# Side-chain substitutions in a minibinder against a Flavobacteriaceae tRNA_anti-like protein

A binder at this site had to accommodate two kinds of surface. The target, a tRNA_anti-like protein from Flavobacteriaceae, presented a largely hydrophobic helix with basic residues at either end, next to strands and loops that mixed acidic, basic and nonpolar side chains.

Target sequence: MLNKLLLNRSQIKKYLVLTLIVLITIVGYKYLYKEHRIIENEIPRYSLTAQQIYSEFNNDFEISQNKYGDKIIEVSGLVSEINETDITIDNKVFCQFTKQIINREQMNNSRIIVKGRLIGYDDLLEQVKLDQCLIN

Starting binder, a two-helix design of 73 residues: PSKEEIIEVAEVVIAINRKMARQLLKEEARLRKLAKEQGMTKKIRADLEEVDELLKAIRRILLYADALIRDLQ

Predicted starting complex, target first:
């Protein structure tokens, strides 16, 4: 329990590495027993803009989570941030990819459409989260 | 380990990373206020860049932990 600790950046890096190691171990264990889901072939249940999905979750998390959670959705908007394996759309929708994203320089500040599984909404970071993403 | 035990560990990972994120968001706000008052110095820019990289890593960890819990439920 860390609710009474003030952490400097060196300590944050240490705990970040420790929690990452814990997650990798658990994910490795789960991977051995997981059924494969092929998102590439799935038809999105919903197609929304980043602003639309963000607004729905920000207005009522429980209704939005029940409607969209664990479903494949298609989100459109402007690339506001792009890294090796993730894209953020309009600073509101965080998209985690399974493969390295190629041609990243060409996509910066361009319009894209991303398909992925809706995980939820992070109220601290104020972003909708998708995983297993791919670009349409 | 059981599903319940795995979920408990993932929730601890989430709690730790959310606390770190809250502290980093406060630090970001402090640094941006300082930049307005004193100008964007090289040190302030470097500190903001480091905070941003840590927040990106935390965001990814939180997503993975949430996805793990969802998969086990």
């Amino acid at each position: 329990m860390l609710n009474k600790l003030l952490l400097n950046r060196s300590q944050i890096k240490k705990y970040l590495v420790l929690t990452l190691i814990v997650l990798i171990t658990i994910v490795g264990y789960k991977y051995l027993y997981k059924e494969h889901r092929i998102i590439e072939n799935e038809i999105p249940r919903y197609s929304l803009t980043a602003q639309q999905i963000y607004s729905e979750f920000n207005n009522d998390f429980e209704i939005s989570q029940n409607k969209y959670g664990d479903k494949i959705i298609e989100v459109s908007g402007l690339v506001s941030e792009i890294n090796e394996t993730d894209i953020t759309i309009d600073n509101k929708v965080f998209c985690q990819f399974t493969k390295q994203i190629i041609n990243r320089e060409q996509m910066n500040n361009s319009r894209i459409i991303v398909k992925g599984r809706l995980i939820g909404y992070d109220d601290l970071l104020e972003q909708v989260k998708l995983d297993q993403c791919l670009i349409n | 380990p059981s599903k319940e035990e795995i979920i408990e560990v993932a929730e601890v990972v989430i709690a730790i990373n959310r606390k770190m994120a809250r502290q980093l968001l406060k630090e970001e706000a402090r640094l941006r206020k300082l930049a307005k008052e004193q100008g964007m110095t090289k040190k302030i820019r470097a500190d903001l860049e480091e905070v941003d990289e840590l927040l990106k890593a935390i965001r990814r960890i939180l997503l993975y932990a949430d996805a793990l819990i969802r998969d086990l439920q």

All structures and changes in binding were computed from models of the interface, and none was measured. Each mutant was made from, and compared with, the working design, meaning the best design up to that point.

## Helix 2 and its C-terminal end

R70P left the design a weaker predicted binder. Binder Arg70 had rested against target Asp70 and Ile119 and hydrogen-bonded to the Ile119 backbone. The mutant could not be placed reliably on the target, so its contacts were unknown. Proline lacks a backbone amide hydrogen and may have disrupted the end of helix 2.

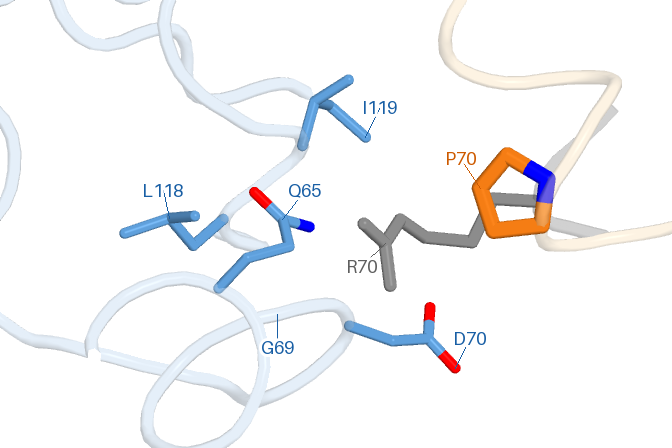
R70P near target Asp70 and Ile119, with the old side chain in gray, the new one in orange and target residues in blue. Only one of the repeated predictions is pictured each time, with dashes for its possible hydrogen bonds; only those that persist from model to model count as bonds in the text.

The computed effect of R70M was to strengthen binding greatly. Binder Met70 gave up the backbone hydrogen bond, kept contact with target Asp70 and Ile119, and also reached Gly69 and Arg117. A flexible, uncharged side chain probably suited the nonpolar Ile119 while avoiding a positive charge beside Arg117. This mutant became the working design.

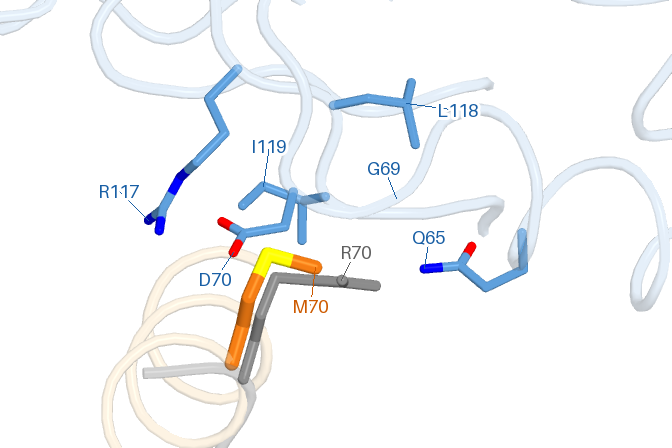
R70M with target Gly69, Asp70, Arg117 and Ile119.

Predicted affinity after L68T stood above that of the working design. Binder Leu68 had touched target Ile26 and Lys30, whereas Thr68 touched only Lys30. On helix 1, however, binder Lys3 and Ile6 gained contact with target Tyr33, and Ile6 also met target Tyr29. The smaller residue may have let this end of the binder settle closer to the target helix. L68T was carried forward with R70M.

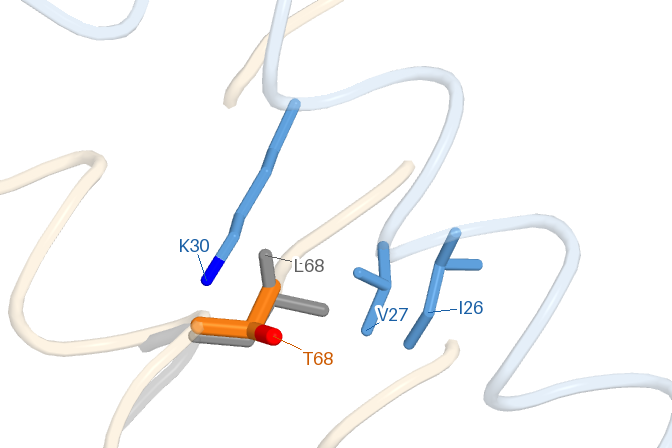
L68T beside target Ile26, Val27 and Lys30.

The A57M mutant was compared with the working design, and its modelled binding was judged equivalent. Alanine and methionine both lay against target Leu16. The longer side chain found no additional partner, and binder Ala57 was retained.

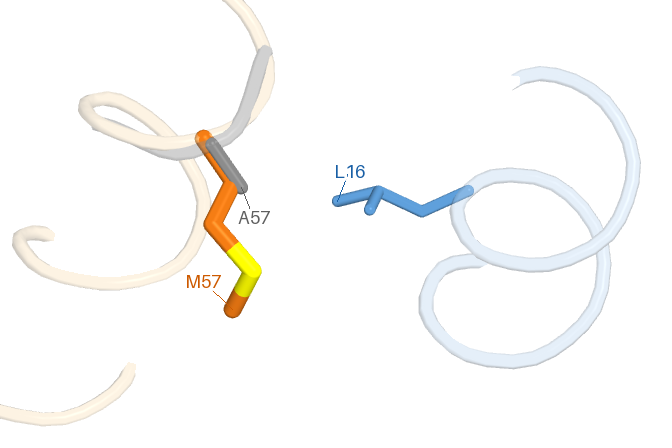
A57M next to target Leu16.

A67R made the design a weaker binder in the prediction. Binder Ala67 had only grazed target Lys30, Arg117, Ile119 and Asp131. Arg67 formed a salt bridge with Asp131 but brought its charge close to Arg117, while binder Arg59 and Tyr64 lost their respective contacts with target Gln127 and Gln96. Repulsion or crowding probably outweighed the new ion pair.

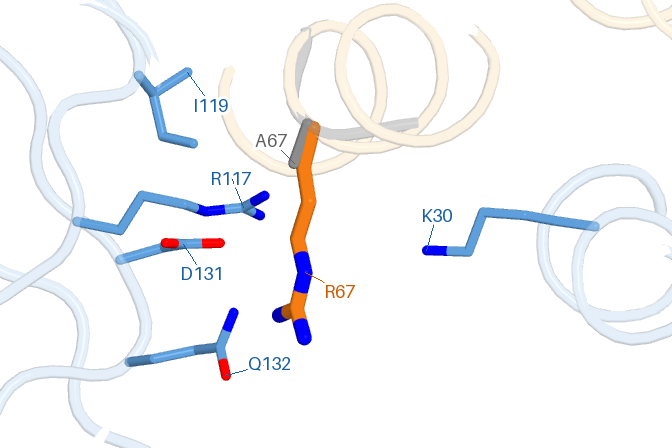
A67R among target Lys30, Arg117, Ile119 and Asp131.

What D71L did to predicted binding was to weaken it severely. Binder Asp71 had formed salt bridges with target Lys30, Lys34 and Arg117. Leucine still lay against the lysines but could not compensate their charge, which likely explained much of the loss. Binder Pro1, Lys3 and Ile6 also lost contact with target Tyr33.

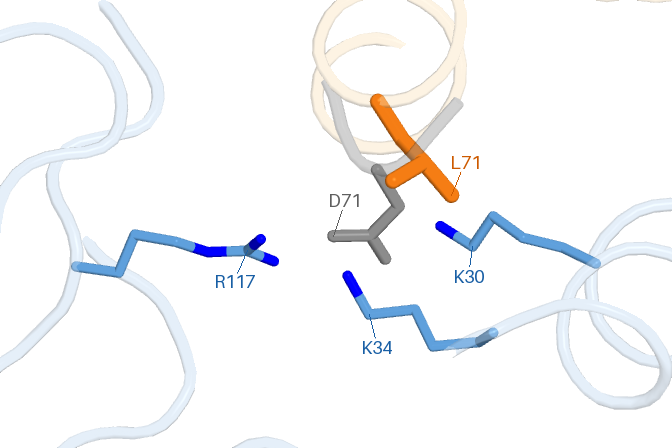
D71L with target Lys30, Lys34 and Arg117.

## Helix 2 across the target strands

Computed affinity after R59K was level with that of the working design. Binder Arg59 had paired with target Glu81, hydrogen-bonded to Gln127 and lain across Phe94 and Leu125. Lysine kept only the nonpolar contacts, although gains elsewhere included a salt bridge from binder Arg18 to target Asp122. Either the polar contacts of Arg59 contributed little or those gains offset them. The substitution was not adopted.

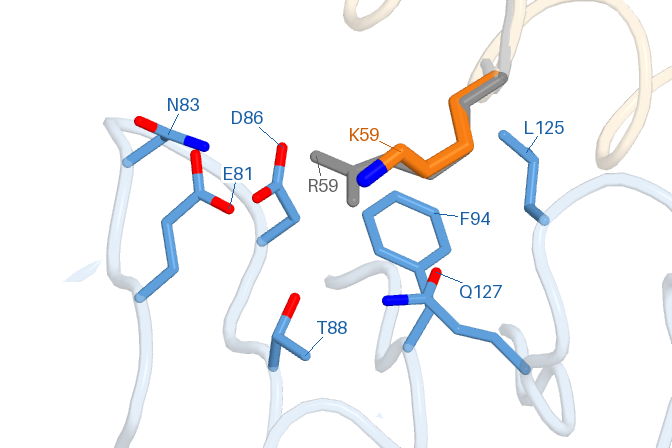
R59K near target Glu81, Phe94, Leu125 and Gln127.

Set against the working design, the Y64A mutant was predicted to bind about equally well. Binder Tyr64 had touched target Leu23 and Gln96. Alanine kept the Leu23 contact, and binder Leu25 gained one with target Leu125. The aromatic ring thus appeared dispensable, though it stayed in the working design.

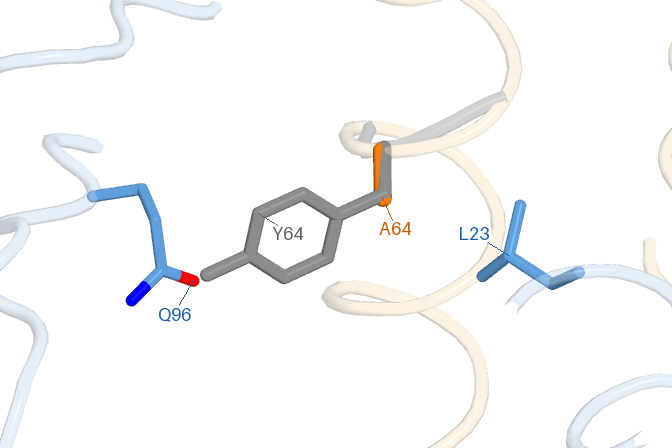
Y64A with target Leu23 and Gln96.

D66E left an equally good predicted binder and was not kept. Both acidic side chains formed a salt bridge with target Lys129, suggesting that this pairing tolerated an extra methylene group. Nearby contacts shifted without net benefit: binder Leu63 reached target Lys129 and Asp131, for example, while binder Arg59 lost its bridge to target Glu81.

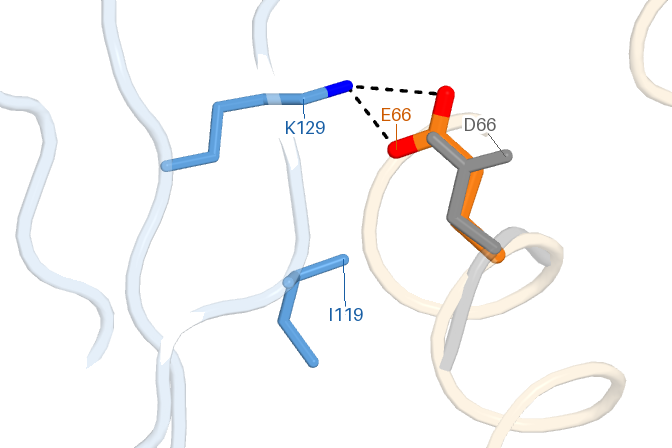
D66E beside target Ile119 and Lys129.

## The binder's N-terminal segment on the target helix

The modelled effect of V13I was to leave binding much as it was. Binder Val13 had sat against target Thr19 and Val22, and isoleucine extended the contact to Leu23. This largely nonpolar patch accepted the added methyl group without evident reward, so valine remained.

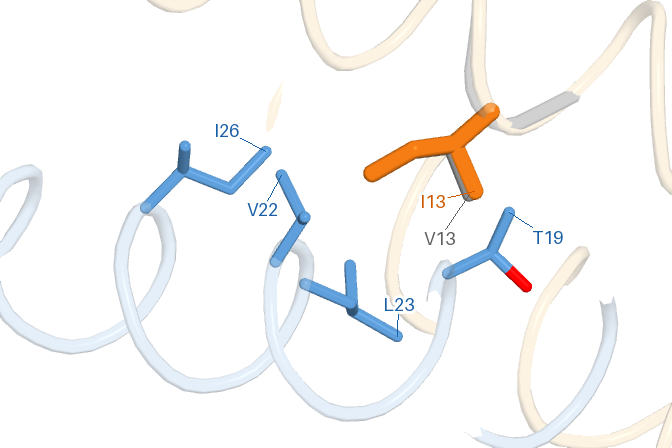
V13I facing target Thr19, Val22, Leu23 and Ile26.

Expected affinity after P1I stood level with that of the working design, which kept its proline. Both residues touched target Tyr29 and hydrogen-bonded through their own backbone to target Tyr33. A main-chain bond need not depend on the side chain, which may explain the tolerance.

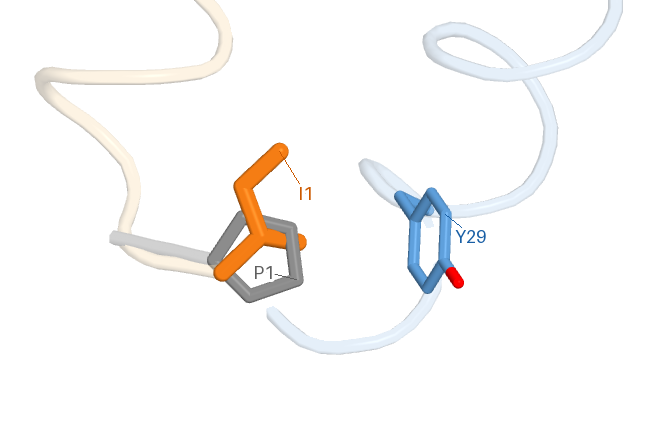
P1I next to target Tyr29.

## Helix 2 and its charged surroundings

The D71W mutant was assessed against the working design, and its predicted binding was far worse. Tryptophan lay against target Lys30 and Lys34, but the salt bridges of binder Asp71 were gone, as were the contacts of the binder's N-terminal residues with target Tyr33. An aliphatic and an aromatic replacement had now behaved alike, pointing to the missing carboxylate as the shared cause.

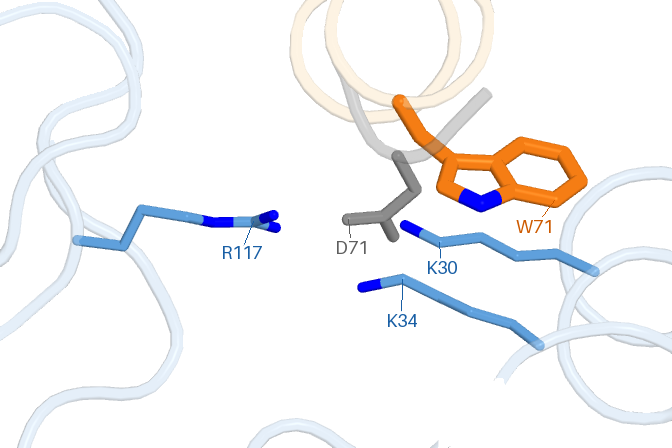
D71W with target Lys30, Lys34 and Arg117.

M70L yielded an equally good binder in the model. Leucine, like methionine, contacted target Asp70, Arg117 and Ile119, although binder Arg59 lost its hydrogen bond to target Gln127. Together with the arginine and proline results, this suggested that the position favored a nonpolar residue compatible with a helix, with no special need for sulfur. Binder Met70 was retained.

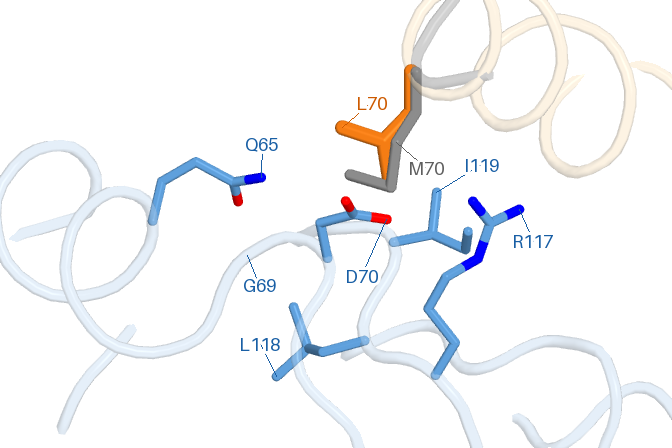
M70L near target Asp70, Arg117 and Ile119.

K56H had essentially no effect on computed binding and was not carried forward. Binder Lys56 had formed a salt bridge with target Glu81, whereas histidine touched and hydrogen-bonded to target Asn83 and Asp86. With contacts also gained and lost elsewhere, one polar arrangement seemed to have replaced another of similar value.

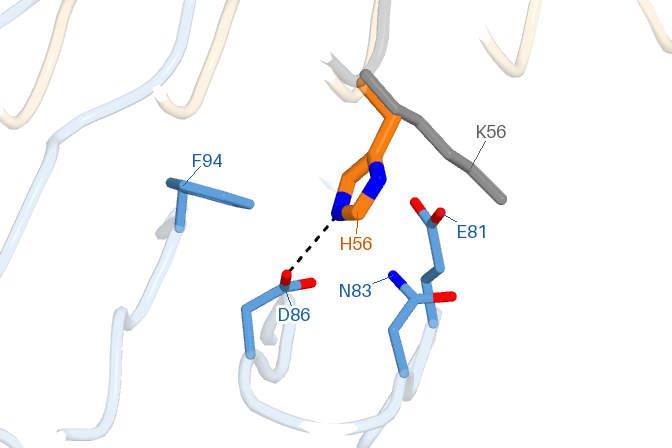
K56H among target Glu81, Asn83, Asp86 and Phe94.

## The target's N-terminal region and acidic loop

Predicted affinity after K19N rose above that of the working design. There, binder Lys19 had merely touched target Asn3. Asparagine hydrogen-bonded to the backbone of target Leu2 and Leu5 and lay against Asn3 and Lys4. Binder Ala15 also reached target Asn3, and binder Gln23 bonded to the backbone of target Leu5.

A short, neutral amide can both donate and accept hydrogen bonds, which plausibly suited this exposed main chain. Lysine had bonded to the same loop in the starting design, however, so the advantage may have lain in geometry or in removing a charge near target Lys4. K19N joined the working design.

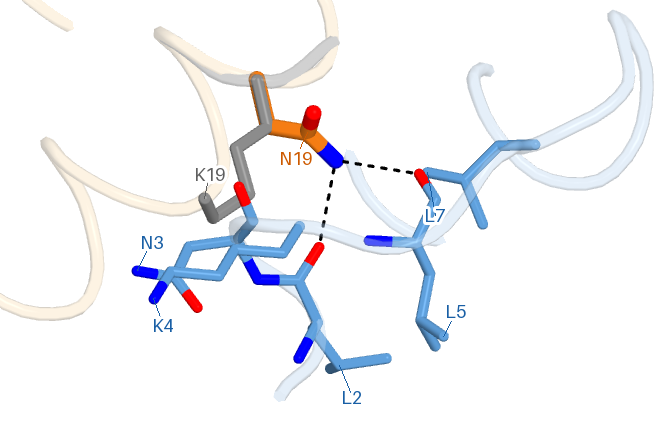
K19N beside target Leu2, Asn3, Lys4 and Leu5.

When the R18Y mutant was compared with the updated working design, its modelled binding was judged worse. Binder Arg18 had formed a salt bridge with target Asp123 and touched Leu124. Tyrosine contacted both, but offered Asp123 only a neutral hydrogen bond. The acidic loop probably preferred a positive partner, although binder Lys56 and Arg59 also lost their bridges to target Glu81.

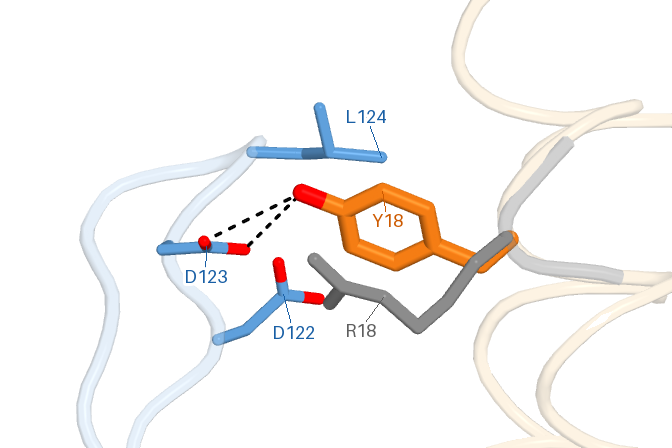
R18Y with target Asp122, Asp123 and Leu124.

E27K left the design a weaker predicted binder. Binder Glu27 had paired with target Arg9, and lysine placed a like charge there instead. Binder Asp47 gained a bridge to Arg9, but this apparently did not make up for turning an attraction into a repulsion.

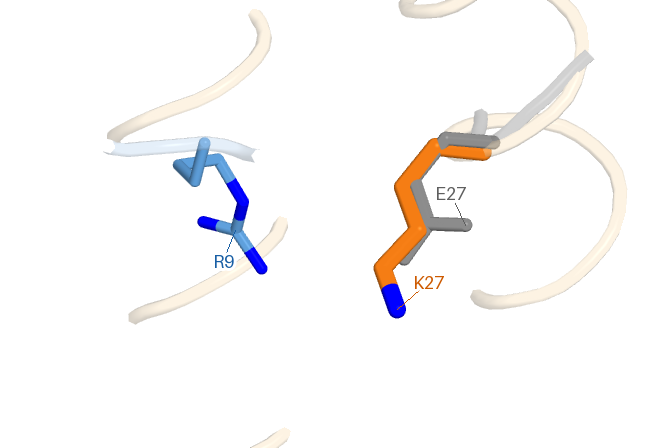
E27K next to target Arg9.

The computed effect of L62H was to weaken binding. Both leucine and histidine made only marginal contact with target Asp122 and Lys129, so direct contacts did not explain the result. Binder Ala15, Asn19 and Met20 lost contacts with the target's N-terminal loop, and the more polar histidine may have acted indirectly by altering the binder's own packing.

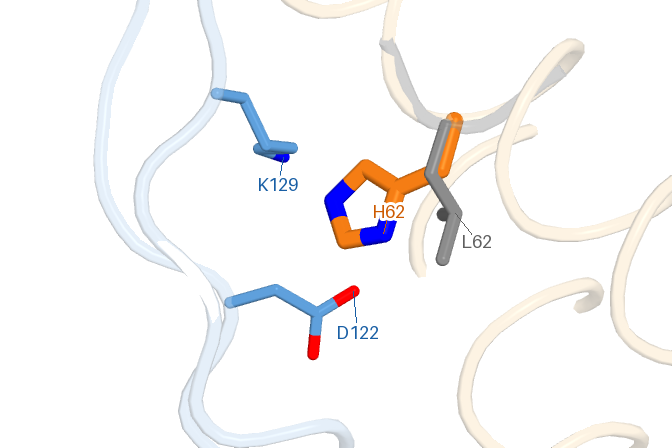
L62H near target Asp122 and Lys129.

## The interface as a whole

The best design was K19N+L68T+R70M. It was predicted to bind far better than the starting design, and its interface was modelled with confidence.

Final sequence: PSKEEIIEVAEVVIAINRNMARQLLKEEARLRKLAKEQGMTKKIRADLEEVDELLKAIRRILLYADATIMDLQ

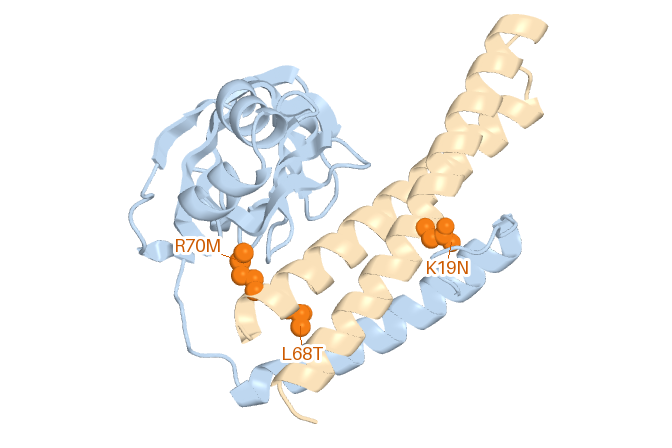
The final complex, with the target in pale blue, the binder in pale orange and the side chains of K19N+L68T+R70M as orange spheres.

In this complex, binder Ile6, Val9, Val13, Ile16, Met20 and Ile61 lined the target helix, while Arg59 and Leu63 covered target Phe94. Most of these were never varied, so their importance was inferred from contacts alone. Extra nonpolar bulk at binder positions 13 and 57 brought no predicted gain, and the substitutions tried at 1, 56, 59, 64 and 66 were tolerated.

The strongest preferences lay at the end of binder helix 2. There the predictions favored methionine or leucine at position 70 against target Ile119, aspartate at 71 facing target Lys30 and Arg117, and threonine over leucine at 68. On helix 1 they favored asparagine at 19 along the target's N-terminal backbone, arginine at 18 opposite target Asp123, and glutamate at 27 opposite target Arg9. They disfavored proline at binder position 70, histidine at 62, and positive side chains at 27, 67 or 70, each near a target arginine. Above all, they disfavored exchanging the carboxylate at binder position 71 for a hydrophobic side chain.